# Fitting a helical minibinder to a pentatricopeptide repeat protein

A surface that mixes oily and charged side chains poses two problems at once: a binder must cover the hydrophobic groups closely without stranding the charges away from water or a partner. The target here, a pentatricopeptide repeat-containing protein from Sapindales, offered such a surface, with phenylalanines and leucines lying near lysine, arginine and glutamate.

Target sequence, possibly a single domain: MSMVGDGFVVFSAILRRGFNLDVMTFTHLIKGLFTKGRPMEATRLLNKMIVFGCRPDVVTFATLIHGLCRSDNPIVALELHEHVVNGNSKYGVTCKPNIVWYGSIIDGLCKDGFTDKAKELFSKMKGNGCW

Starting binder, 84 residues: SRAAVRRALQRASDAIDDKIVALILGDGEDPEALRNFDFDGVMRDLREIIRYLERNFPNNPRGRRLIRTAKNTYQVARQVKALA

All structures and binding outcomes described here were computed, and none was measured experimentally. Each candidate was made from the best binder so far, called the working design, and compared with it.

## Helices 1 and 2 and their neighbours

The first candidate carried L25Q + L34W. Binder L25 had rested against target E41, R44 and L45, while L34 had no steady contact. The modelled interaction became much stronger, and this became the working design. In a shifted pose, Q25 hydrogen-bonded to the backbone of target E41, and W34 lay against target G7, F8 and F11. A broad indole ring plausibly suited this aromatic patch, although the pair of mutations could not be separated here.

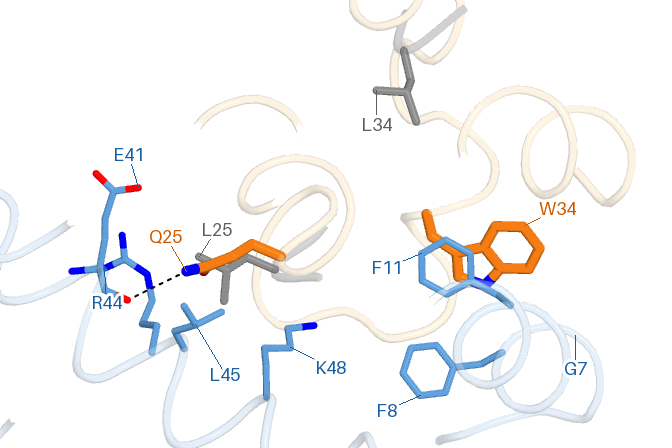
L25Q + L34W near target G7, F8, F11, E41, R44 and L45, with old side chains gray, new ones orange and target residues blue. Here and below, any dashes link polar atoms that lie close in one sampled model; the text counts only contacts that most of the models share.

In D17S + I20L + L23R, binder D17 had touched target L29, and both I20 and L23 had touched target F19. The set was predicted to be severely damaging. No reliable pose emerged, so the cause was uncertain, though arginine may have suited the hydrophobic surroundings poorly.

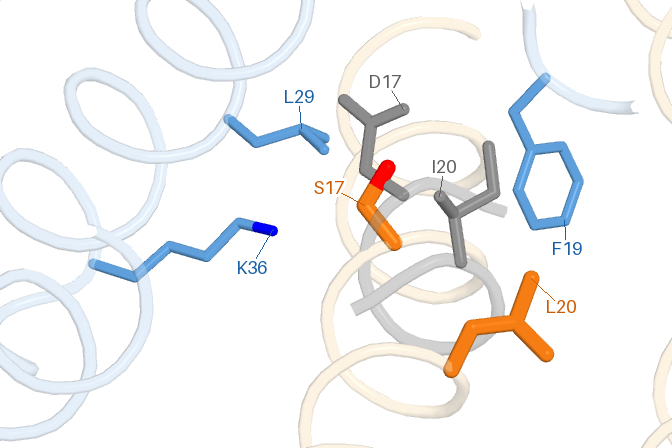
I20L and D17S, laid onto the earlier pose, near target F19, L29 and K36.

D14W + I20W + E32R replaced residues that met target K36, F19 and the G5 backbone, respectively. It scored far below the working design. W20 reached target F19, L21 and L29, but R32 found no steady partner, and binder L23, I24 and W34 each lost a contact. The added bulk may have disturbed neighbouring packing.

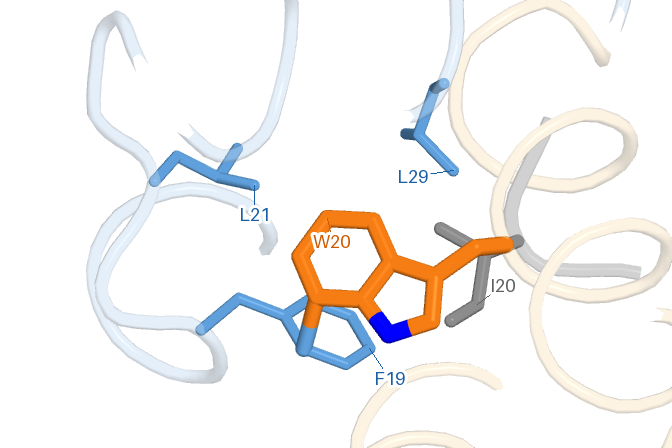
I20W with target F19, L21 and L29.

Next came D17F + P31M + V76H. Binder D17 had touched target L29, P31 had met target V4 and F8, and V76 had covered target L15, G18 and F19. Predicted affinity decreased sharply. The binder adopted a different pose, with F17 touching a wide area, M31 moving to target F52, and H76 keeping only target L15. The new contacts apparently could not make up for the arrangement lost.

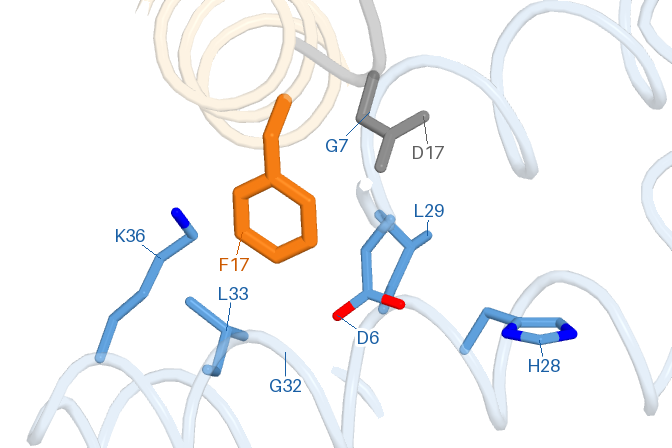
D17F, with the old binder laid onto the new pose, near target G7, L29, L33 and K36.

D18W + I20H altered an aspartate salt-bridged to target K36 and R38 and an isoleucine beside target F19. The candidate scored far lower and had no dependable pose. Losing the charge pairing or putting a polar ring near the phenylalanine could each have contributed.

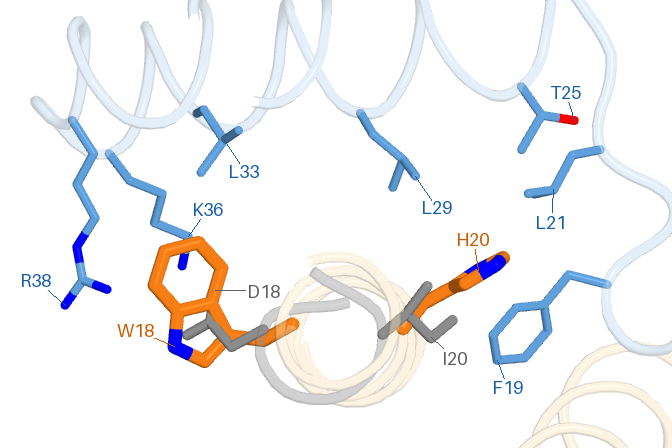
D18W + I20H near target F19, L29, K36 and R38.

In D14Y + V21F + W34V, the original residues had contacted target K36, L29 and the G7/F8/F11 patch, respectively. The modelled interaction became much weaker. The pose shifted, Y14 lacked the former backbone hydrogen bond to target K36, and F21 added target L33. V34 reached only target F11, consistent with a need for a large side chain there, though this was not isolated.

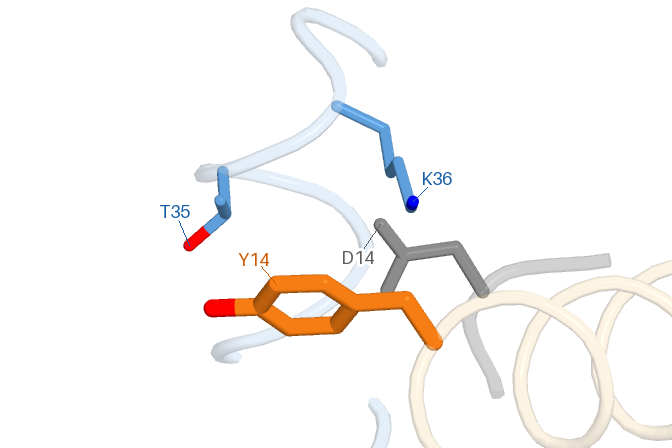
D14Y beside target T35 and K36.

## The hydrophobic face and the loop

L23A shortened a binder side chain that lay against target F19. It was predicted to be advantageous and was carried forward. Alanine still touched the same ring, so the contacts alone did not explain the gain; a methyl group may simply have fitted the space more easily.

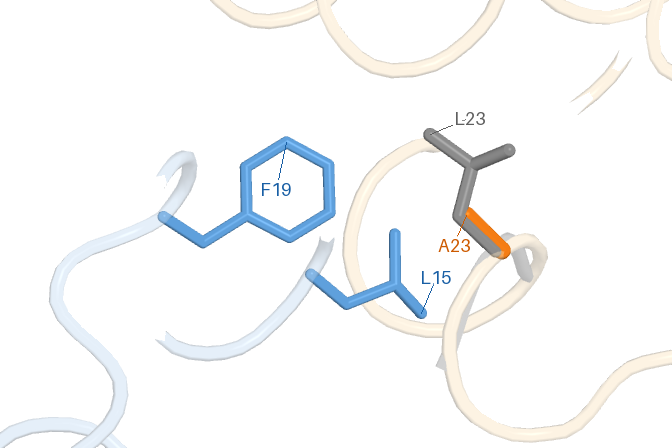
L23A near target L15 and F19.

P31E changed the loop proline that touched target V4 and F8. Predicted affinity decreased greatly, and no convincing pose remained. Proline restrains the backbone and offers a nonpolar ring, and a flexible, charged glutamate probably supplied neither benefit.

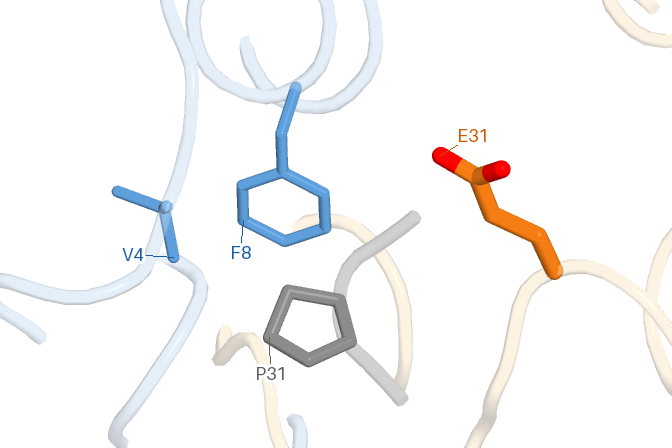
P31E, laid onto the earlier pose, near target V4 and F8.

V80L enlarged a helix 4 residue nestled among target F11, I14 and L15. This candidate scored far below the working design. The pose shifted, L80 kept only target I14, and hydrogen bonds to target K36 and K48 disappeared. One extra carbon seemed enough to unseat the binder.

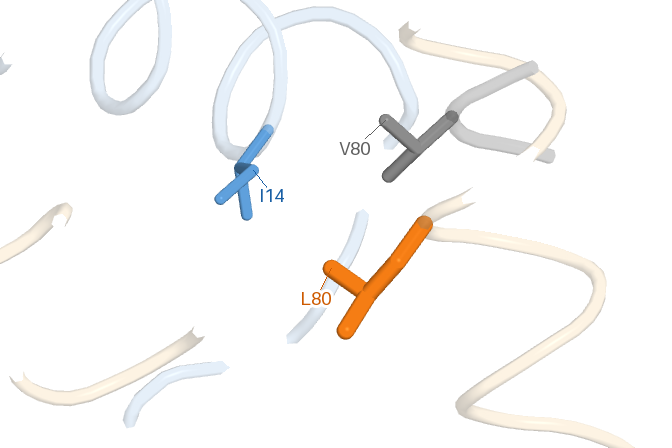
V80L, with the old binder laid onto the new pose, beside target I14.

## The end of helix 1

I24L concerned a binder residue surrounded by target L21, F26, L45, K48 and F52. The modelled interaction weakened. Leucine gained target L15 and F19 but lost F26 and K48. Since the two amino acids are isomers, the position of the branch probably mattered more than hydrophobicity.

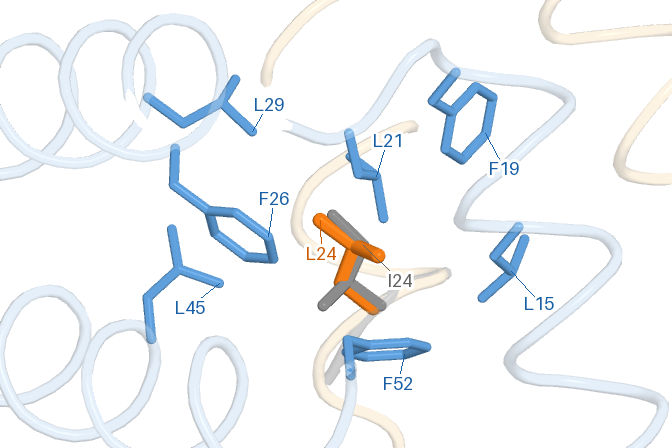
I24L among target L15, F19, L21, F26, L45 and F52.

Q25L restored the starting leucine in place of a glutamine that bonded to the target E41 backbone and touched target R44. It was predicted to be tolerated, with about the same standing, and the working design kept Q25. Leucine lay against target E41, R44 and L45, perhaps trading hydrogen bonding for packing. This suggested that L34W had supplied most of the first candidate's gain.

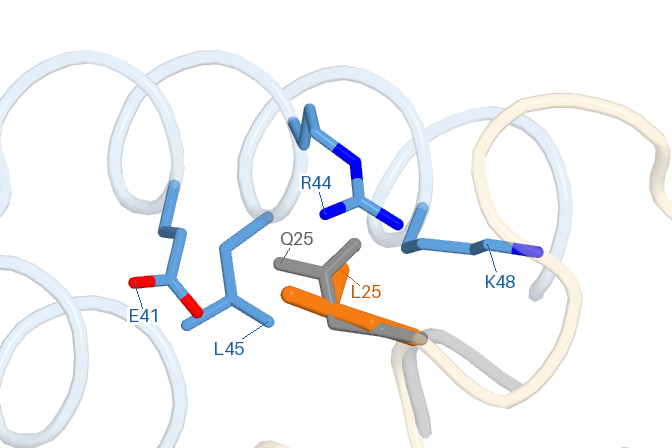
Q25L near target E41, R44, L45 and K48.

I24L + Q25L combined those mutations, replacing the isoleucine in the target's hydrophobic pocket and the glutamine beside target E41. Predicted affinity decreased steeply. The pose shifted, L24 lost target K48 and F52, and binder I20 and A23 both left target F19. A mutation that was neutral alone thus appeared to compound its neighbour's poor fit.

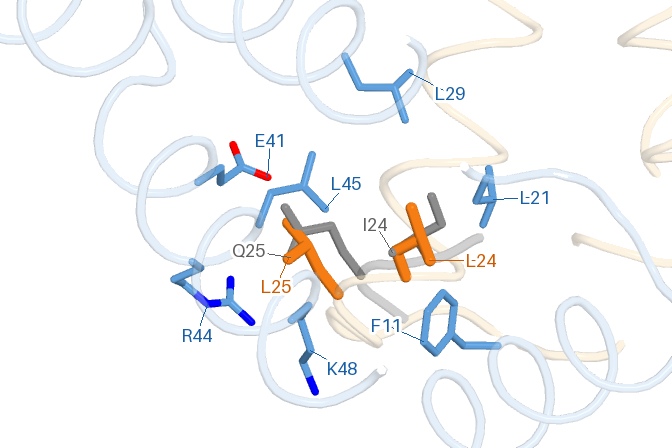
I24L + Q25L near target F11, L21, E41, R44 and L45.

D18N + Q25F changed the partner of target K36 and R38 along with the glutamine at target E41 and R44. It scored below the working design. N18 kept just a hydrogen bond to target K36, while F25 lay on target R44, L45 and K48. Either the missing salt bridges or the bulky ring could have been responsible.

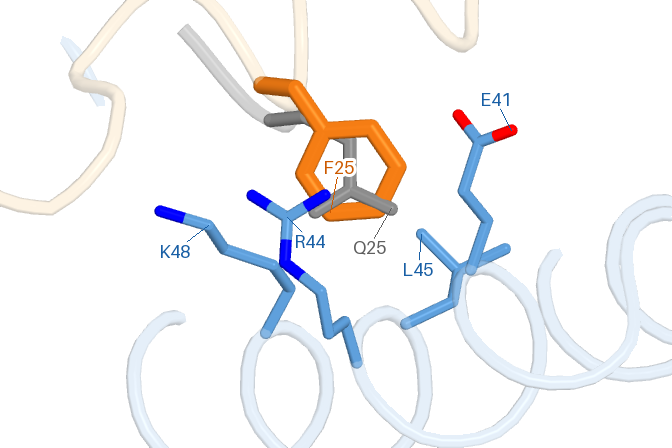
Q25F near target E41, R44, L45 and K48.

## Around target F19 and L45

In I20M + Q25L + N72Q, binder I20 had touched target F19, Q25 had met target E41 and R44, and N72 had bonded to the target G18 backbone. The modelled interaction grew stronger, and all three mutations entered the working design. M20 and Q72 kept their predecessors' partners, L25 added target L45, and binder I24 now reached target F19. Since Q25L alone had been neutral, the gain probably involved one or both of the other mutations, perhaps through better packing around that ring.

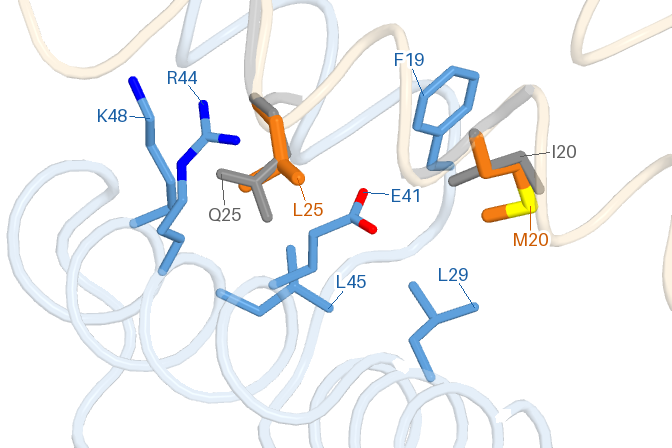
Q25L and I20M near target F19, L29, E41, R44 and L45.

F39Y + Q79M changed a helix 3 phenylalanine touching target F11 and a glutamine that only grazed target I14. The pair was predicted to be damaging. Y39 had no steady contact, and M79 settled on target F19 and L21 as the pose shifted. Binder M20, A23 and I24 all lost target F19, suggesting that methionine may have competed for a surface already covered.

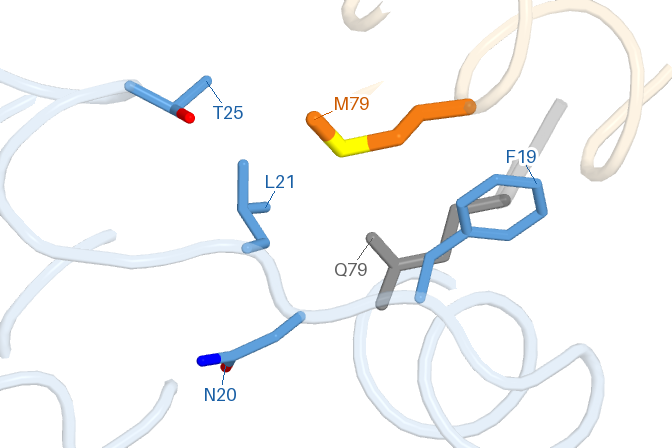
Q79M, with the old binder laid onto the new pose, near target F19 and L21.

A23L returned leucine to the position where alanine touched target F19. Predicted affinity decreased. The ring remained in contact, but binder W34 lost target G7 and F8, and E32 lost its bond to target G5. Together with L23A, this suggested that the site had little room to spare.

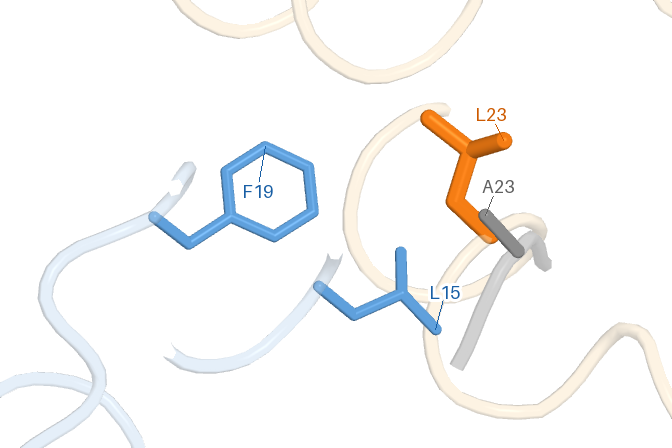
A23L near target L15 and F19.

L25W replaced the leucine lying across target E41, R44 and L45. The modelled interaction became far weaker. Tryptophan touched only target R44 and K48, and binder V21 and E32 each lost a contact. The indole was probably too large to sit where leucine had.

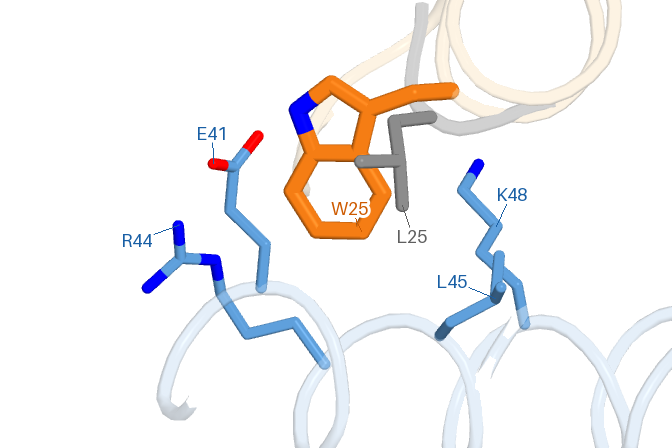
L25W near target E41, R44, L45 and K48.

## The interface as a whole

The best design carried I20M + L23A + L34W + N72Q, with position 25 back at leucine. It scored far above the starting binder, and its interface was predicted with confidence.

Final binder: SRAAVRRALQRASDAIDDKMVAAILGDGEDPEAWRNFDFDGVMRDLREIIRYLERNFPNNPRGRRLIRTAKQTYQVARQVKALA

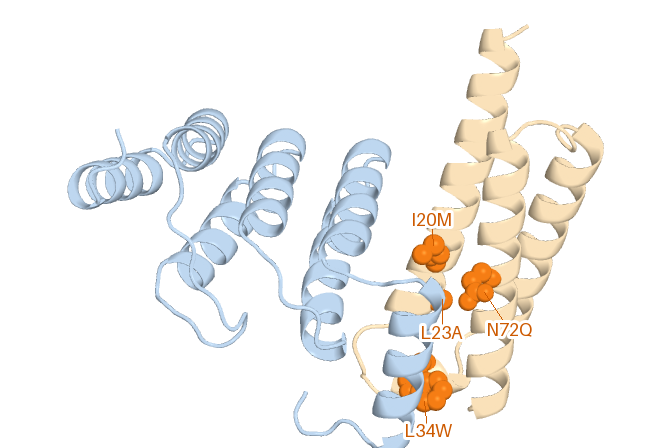
The final complex, with the target pale blue, the binder pale orange and side chains that differ from the start as orange spheres.

The predictions favored close coverage of the target's hydrophobic face. They favored a large aromatic at binder position 34 over target G7, F8 and F11, and isoleucine at 24 against target L21, F26, L45 and F52. Target F19 was best served by a small residue at 23, alongside M20 and V76. Compact valine at 80 suited target F11, I14 and L15, and proline suited the loop at 31.

At the polar margins, the best models kept binder D18 paired with target K36 and R38, and Q72 bonded to the target G18 backbone, although neither was tested alone. Position 25 accepted leucine or glutamine. The predictions argued against aromatic bulk at 25, a negative charge at 31, and leucine at 23, 24 or 80, where even a conservative exchange carried a cost.